# Nanobody mutations against a HicB family antitoxin

The target was a HicB family antitoxin from a type II toxin-antitoxin system of Paenibacillus.

Target sequence, possibly a single domain of the protein: MQKDIEYYMSLNYTYRFQYVTNDPNYPQGYYFGSFEELDGCHTDAPTVEQLLTDLEEVKRDWLETKLEMGFPVPEPKR

Starting nanobody (VHH) sequence: EVQLVESGGGLVQTGGSLRLSCTASGSDISLFDMGWYRQVPGTQYELVAGIENDGTTNYEDSVKGRFTISRDNAKNTLYLQMNSLKPEDTGMYYCAGVLASTLDVSWGQGTQVTVSS

Predicted complex (target, then binder):
């Protein structure tokens, strides 16, 4: 069976979160999130709830681009 | 924004060799996943060889053992060494890159490879 976008979206990639407080452009702070296995797949948001929603969107964009351009897509270590 | 310019295409006999070059300007190619693509009849492009920003390479099955992708970061240039060329390798070859930080895709103008029997 061919691995498509929905196959990869269903995998349990490892989230990384950080709360950032020392950026002078954002004195109220913000959350930064990424996926350990997906190099360059990251975003930021003012709340954790928005971060999780945004991470799913950027994950899809990242995976679709890699698949379209023919590069291999890593799978989670677990 | 990166600009990509291919060169090195031409006419060659079956069994011959060519070396394609793709010179980048405006950004460092080490930040990109880079690839050589060829146009499949009917307008589709297929990845012939790729080199990820971490140096990992991958190849289409039909070119394994015959083609080698490489890059020279100091010259900001991507290469494709094409050996044991066959008539079915004939096509327009494009350099392309995906910037890891933005997912922006950049394409070159293409260089023609023609392999005569």
């Amino acid at each position: 069976m061919q691995k498509d976008i929905e196959y990869y979206m269903s995998l349990n990639y490892t989230y990384r979160f950080q709360y950032v407080t020392n950026d002078p452009n954002y004195p109220q702070g913000y959350y930064f999130g990424s996926f350990e296995e997906l190099d360059g797949c990251h975003t930021d948001a003012p709340t954790v709830e928005q971060l999780l929603t945004d991470l799913e969107e950027v994950k899809r964009d990242w995976l679709e681009t890699k698949l379209e351009m023919g590069f291999p897509v890593p799978e989670p270590k677990r | 924004e990166v600009q990509l310019v291919e060169s090195g295409g031409g006419l060659v006999q079956t069994g011959g060799s060519l070396r394609l070059s793709c010179t980048a300007s405006g950004s460092d190619i080490s930040l990109f996943d880079m690839g050589w693509y060829r146009q499949v009849p009917g307008t589709q492009y297929e990845l012939v060889a790729g080199i990820e920003n971490d140096g990992t390479t991958n190849y289409e099955d039909s070119v394994k053992g015959r083609f080698t992708i490489s890059r020279d970061n100091a010259k900001n240039t991507l290469y494709l060494q094409m050996n044991s060329l066959k008539p079915e390798d004939t096509g327009m070859y494009y350099c392309a890159g995906v910037l890891a930080s933005t997912l922006d895709v950049s394409w070159g103008q293409g260089t023609q490879v023609t392999v005569s029997s």

The site on the target comprised a helical face (Asp61, Trp62, Thr65, Lys66 and Met69), the loop after it (Gly70, Phe71 and Pro72), and a nearby stretch of loop and strand (Asp39, Gly40 and His42). Numbering was sequential along each chain and followed no antibody scheme. All structures and binding outcomes here were computer predictions, and none was measured.

In the starting nanobody, CDR1 Asp33 formed a salt bridge with target Lys66 and lay against Phe71. CDR2 covered target Phe71 and Pro72, while CDR3 ran along the helix. From the framework, Leu47 met target Gly70, and Tyr37 and Trp107 pressed against target Met69, with Tyr37 also hydrogen bonding to its backbone. Each variant was built on and compared with the incumbent, the best design so far.

## Gly50 to Ser and Ala100 to Pro

Binder Gly50 in CDR2, which grazed target Phe71, became Ser, and Ala100 in CDR3, which grazed target Gly40, became Pro. Predicted binding was essentially unchanged, and neither mutation was kept. Ser50 and Val98 now rested on target Phe71, binder Asn53 hydrogen bonded to target Asp39, and Pro100 made only light contacts. Binder Glu52 lost its contact with Phe71, so gains and losses may have cancelled.

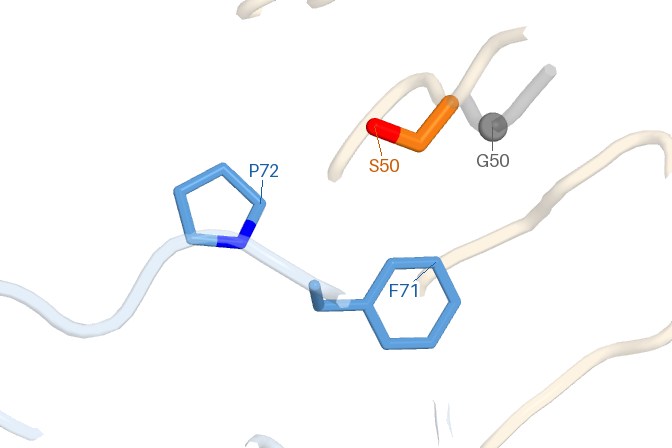
Gly50 to Ser near target Phe71 and Pro72, with the old residue in gray, the new in orange and the target's residues in blue. Throughout, dashed lines are the polar contacts of just the one model drawn; the text goes by what most predictions agree on, which may be fewer bonds.

## Glu52 to Lys

Glu52 in CDR2 lay against target Phe71, and mutation to Lys reversed its charge. This was predicted to impair binding. The variant could not be placed reliably on the target, but repulsion from nearby target Lys66 was a plausible cause.

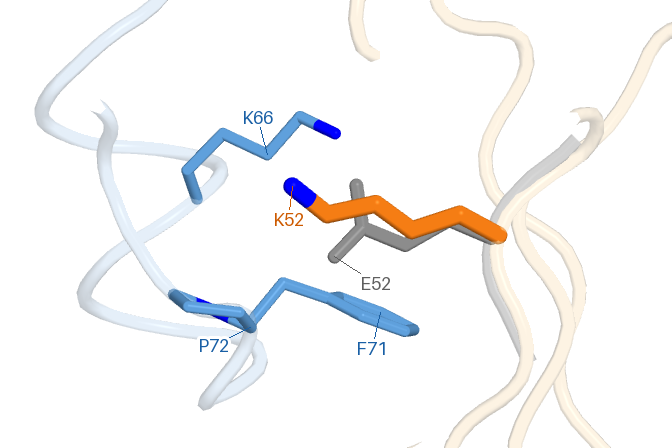
Glu52 to Lys, overlaid on the incumbent's pose, with target Lys66, Phe71 and Pro72.

## Gly50 to Tyr and Ala100 to Tyr

Tyrosines replaced binder Gly50 and Ala100, which lightly touched target Phe71 and Gly40, respectively. Predicted binding was reduced, and no dependable complex emerged. Either ring may have been too bulky for its surroundings.

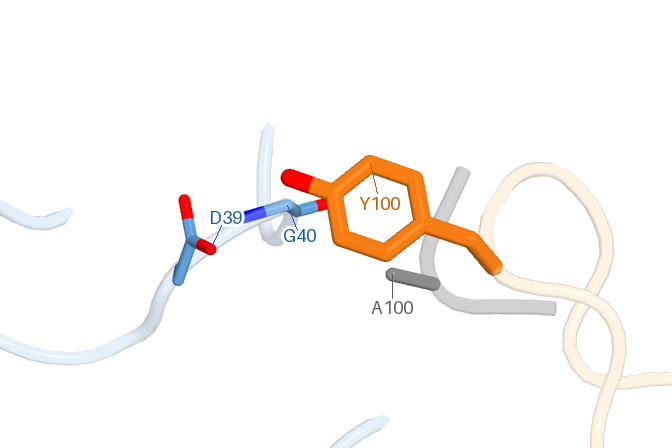
Ala100 to Tyr beside target Asp39 and Gly40.

## Gly50 to Ala and Leu103 to Pro

Binder Gly50, at the edge of target Phe71, became Ala. Leu103 in CDR3, which lay across target Asp61, Trp62 and Thr65, became Pro. The pair was predicted to impair binding and left the docking uncertain. Proline has less reach than leucine and constrains the backbone, so it may have loosened the contact with the helix, although Ala50 could also have contributed.

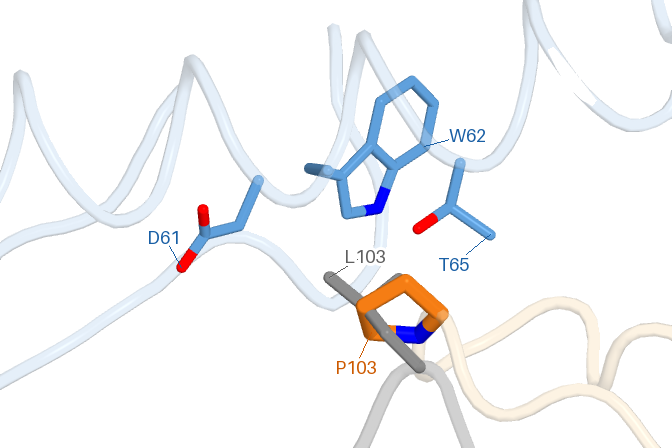
Leu103 to Pro with target Asp61, Trp62 and Thr65.

## Ala96 to Thr

Ala96, at the base of CDR3 and just within reach of target Met69, was changed to Thr. Predicted binding fell sharply. With no trustworthy structure, one possible explanation was that a branched side chain crowded the binder residues around that methionine.

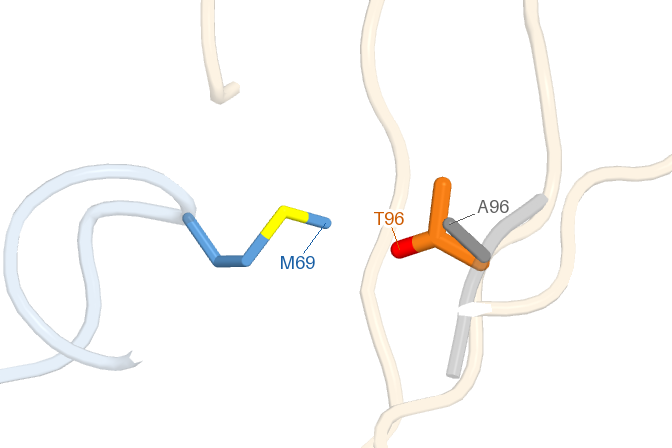
Ala96 to Thr, superimposed on the incumbent's pose, with target Met69.

## Val98 to Asp and Val105 to Tyr

In CDR3, Val98 became Asp and Val105 became Tyr. Both valines had contacted target Met69, and Val98 also touched Thr65. Together the mutations were predicted to impair binding severely, and the binding geometry was unresolved. Burying a charge beside methionine is costly, and tyrosine needs more room than valine, so either could have disrupted this nonpolar patch.

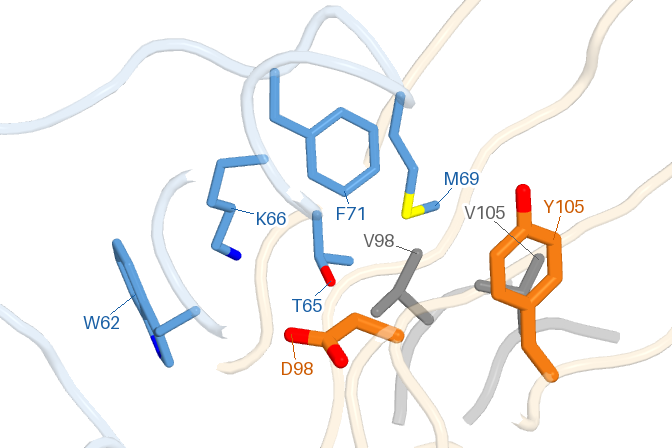
Val98 to Asp and Val105 to Tyr with target Trp62, Thr65, Lys66, Met69 and Phe71.

## Glu52 to Asp and Leu103 to Ile

Binder Glu52, against target Phe71, was shortened to Asp, while Leu103, against target Asp61, Trp62 and Thr65, became Ile. The result was reduced predicted binding, without a reliable placement. Since charge and hydrophobicity were preserved, length or branching probably mattered at one or both positions.

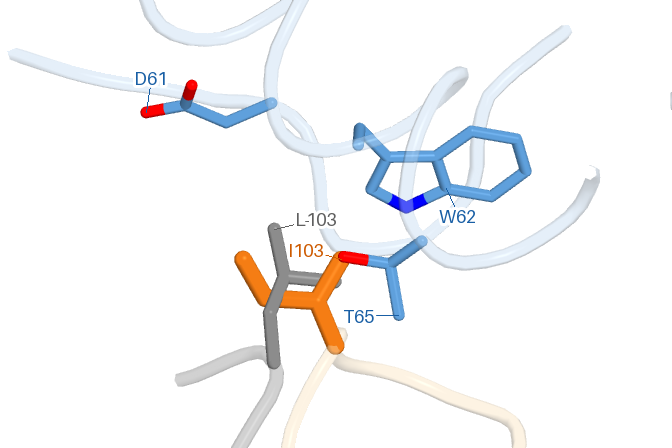
Leu103 to Ile with target Asp61, Trp62 and Thr65.

## Asn53 to Arg

Asn53 in CDR2, which only brushed target Asp39, became Arg. This mutation was predicted to improve binding, and the variant replaced the starting design as the incumbent. Arg53 formed a salt bridge with Asp39. Its long, positive side chain probably supplied both the reach and the complementary charge that asparagine lacked.

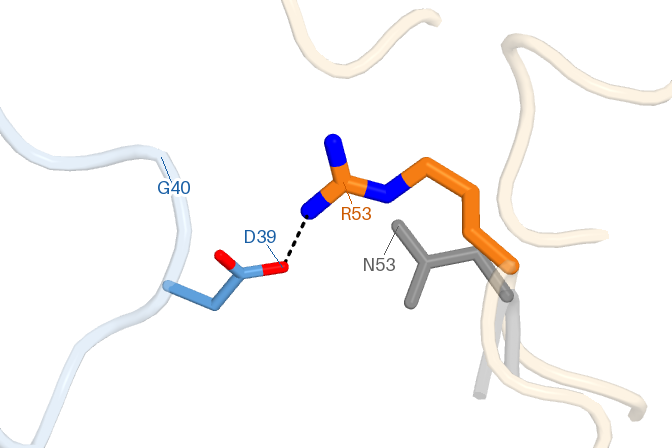
Asn53 to Arg beside target Asp39 and Gly40.

## Glu52 to Ser and Leu103 to His

Ser replaced binder Glu52 beside target Phe71, and His replaced Leu103 over target Asp61, Trp62 and Thr65. Predicted binding was reduced. Ser52 only skimmed target Phe71 and Pro72, and His103 kept Trp62 and Thr65 but lost Asp61. Poorer packing at one or both sites apparently outweighed a new hydrogen bond from binder Asn58 to the backbone of target Gly70.

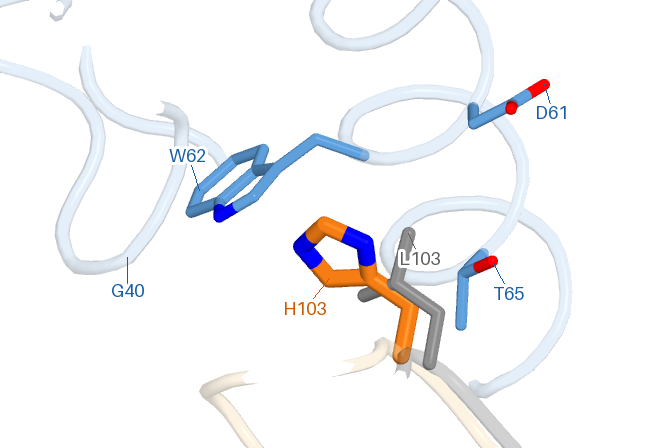
Leu103 to His with target Gly40, Asp61, Trp62 and Thr65.

## Gly35 to Met

Gly35 in CDR1, in marginal contact with target Phe71, became Met. A large drop in predicted binding followed, and no convincing arrangement of the complex was found. Glycine may have left space for the target that a long side chain obstructed.

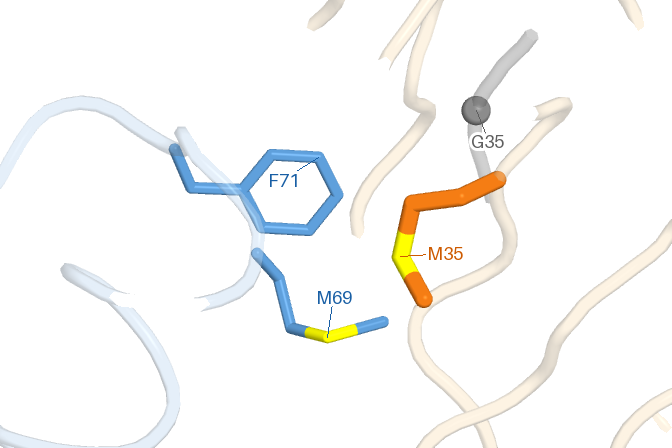
Gly35 to Met near target Met69 and Phe71.

## Asp33 to Glu

Binder Asp33, which paired with target Lys66 and touched Phe71, was lengthened to Glu. The extra methylene group was predicted to impair binding. Glu33 kept both interactions, but binder Glu52 no longer rested on Phe71. The longer acid may have preserved its own salt bridge at a neighbor's expense.

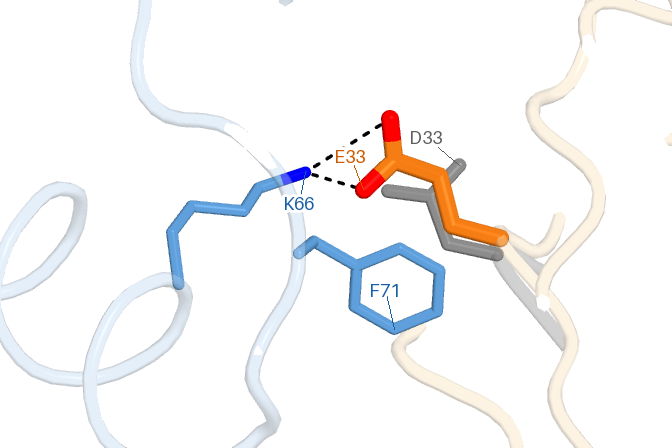
Asp33 to Glu with target Lys66 and Phe71.

## Ile51 to Leu

Ile51 in CDR2, which scarcely reached target Phe71, was exchanged for Leu. Predicted binding stayed about the same, so the incumbent remained. Leu51 was equally peripheral, suggesting that the target sensed little of the difference.

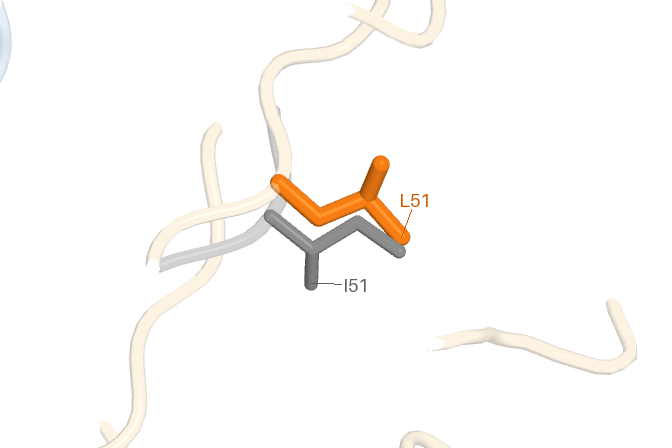
Ile51 to Leu, with no target residue close enough to be drawn.

## Ile51 to Arg and Leu103 to Lys

Binder Ile51, at the fringe of target Phe71, became Arg, and Leu103, on target Asp61, Trp62 and Thr65, became Lys. Predicted binding was greatly reduced, and the new contacts could not be established. Arg51 may have disturbed the nanobody's own packing, or Lys103 may have suited the surface around Trp62 poorly.

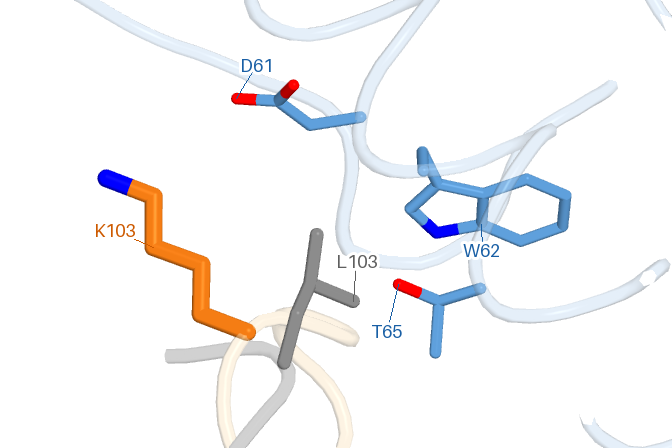
Leu103 to Lys with target Asp61, Trp62 and Thr65.

## Asp28 to Ile and Ala100 to Met

Asp28 in CDR1 became Ile, and Ala100 in CDR3 became Met. Neither old residue touched the target consistently in the incumbent. Predicted binding was improved, and both mutations were carried forward alongside Arg53.

Met100 lay across target Trp62, Thr65 and Lys66, and binder Glu52 gained a salt bridge with Lys66, while Ile28 still had no regular partner. Flexible, nonpolar methionine can fit against both an aromatic ring and the hydrocarbon stem of lysine. That made it the likelier contributor, although neither mutation was tried alone.

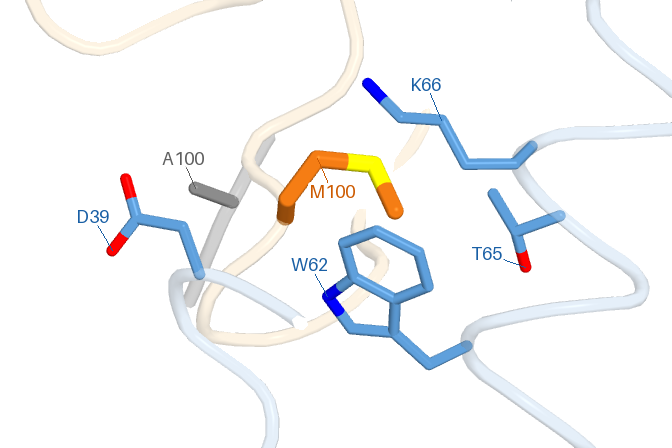
Ala100 to Met with target Asp39, Trp62, Thr65 and Lys66.

## Met100 to Glu

Binder Met100, spanning target Trp62, Thr65 and Lys66, was changed to Glu. This was predicted to impair binding, and Met was retained. Glu100 contacted target Gly40 instead of the helix, and the bridge between binder Glu52 and target Lys66 disappeared. Because the two side chains are similar in length, the comparison suggested that nonpolar character mattered here.

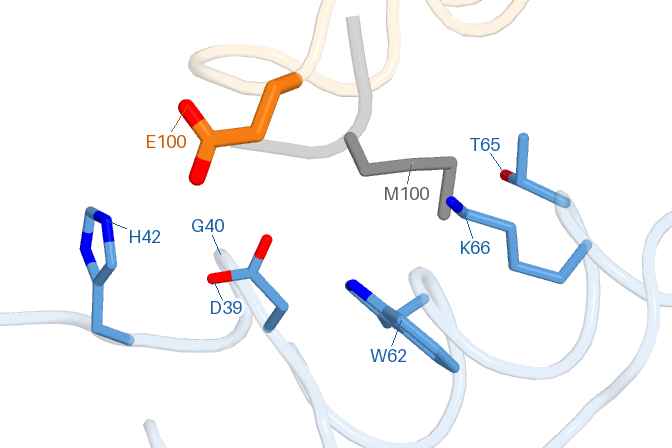
Met100 to Glu with target Asp39, Gly40, His42, Trp62, Thr65 and Lys66.

## Ile51 to Met and Ser101 to Leu

Binder Ile51, which grazed target Phe71, became Met, and Ser101 in CDR3, which brushed target Gly40 and His42, became Leu. There was no clear change in predicted binding, and neither was adopted. Met51 remained peripheral, while Leu101 settled against Gly40, a contact that seemed to add little.

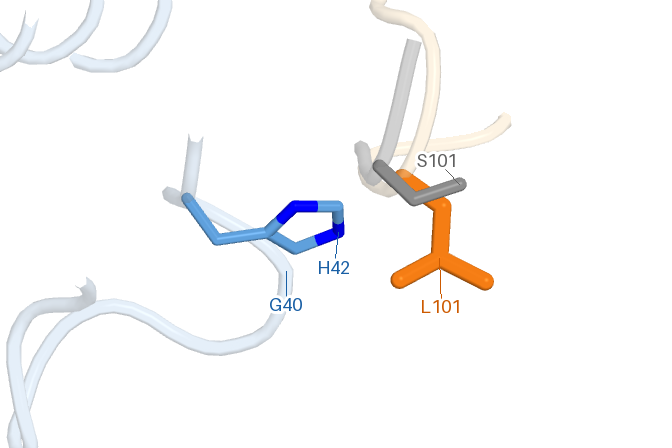
Ser101 to Leu beside target Gly40 and His42.

## Asp104 to Glu

Asp104 in CDR3, which had no persistent contact with the target, became Glu. The mutation was predicted to improve binding, and this variant became the incumbent. Glu104 had no persistent contact either, so the contacts did not explain the gain.

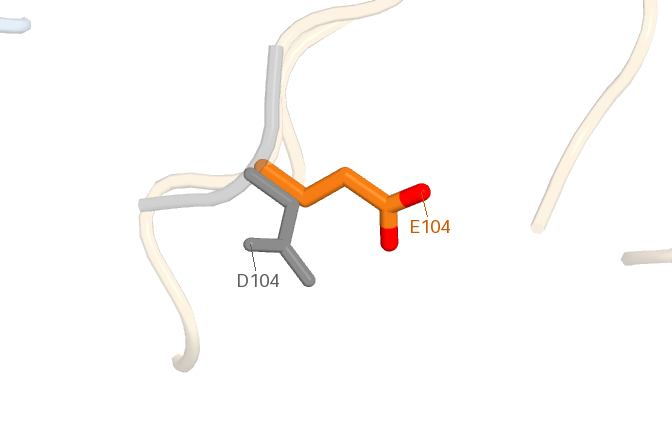
Asp104 to Glu, with no target residue near enough to be shown.

## The resulting design

The best design overall carried Asp28 to Ile, Asn53 to Arg, Ala100 to Met and Asp104 to Glu. Its predicted binding was greatly improved over the start, and its interface was modelled with moderate confidence.

Final sequence: EVQLVESGGGLVQTGGSLRLSCTASGSIISLFDMGWYRQVPGTQYELVAGIERDGTTNYEDSVKGRFTISRDNAKNTLYLQMNSLKPEDTGMYYCAGVLMSTLEVSWGQGTQVTVSS

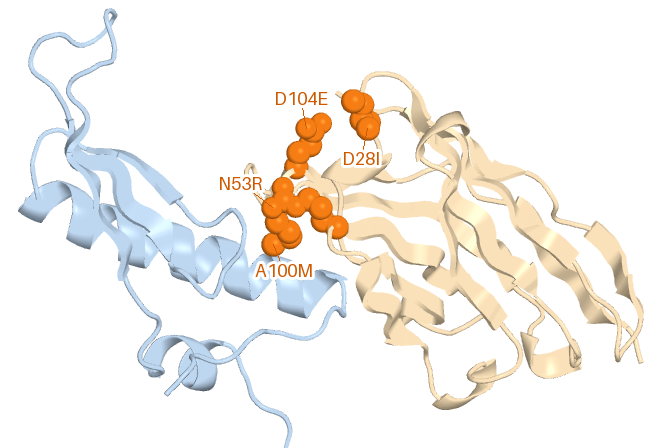
The whole final complex, with the target in pale blue, the binder in pale orange and side chains that differ from the start as orange spheres.

## What this target wanted from a binder

The predictions favored nonpolar side chains along the target helix: binder Met100 and Leu103 over Trp62 and Thr65, and binder Tyr37, Val105 and Trp107 around Met69. They also favored complementary charges, with binder Arg53 facing target Asp39, and binder Asp33 and Glu52 sharing target Lys66 while touching Phe71. Binder Leu47 and Asn58 completed the interface at target Gly70 and Pro72, but were never varied. Glu was preferred to Asp at binder position 104 for no evident reason.

On the binder, the predictions disfavored enlarging Gly35 or Ala96, lengthening Asp33, a positive charge at 52 and an acid at 100. Every variant that replaced Leu103 also fared worse, as did the one replacing Val98 and Val105 and the one with tyrosines at 50 and 100, although these paired mutations left individual effects uncertain. Overall, the favored pattern was nonpolar packing on the helix, matched charges around it, and small residues at 35 and 96, beside target Phe71 and Met69.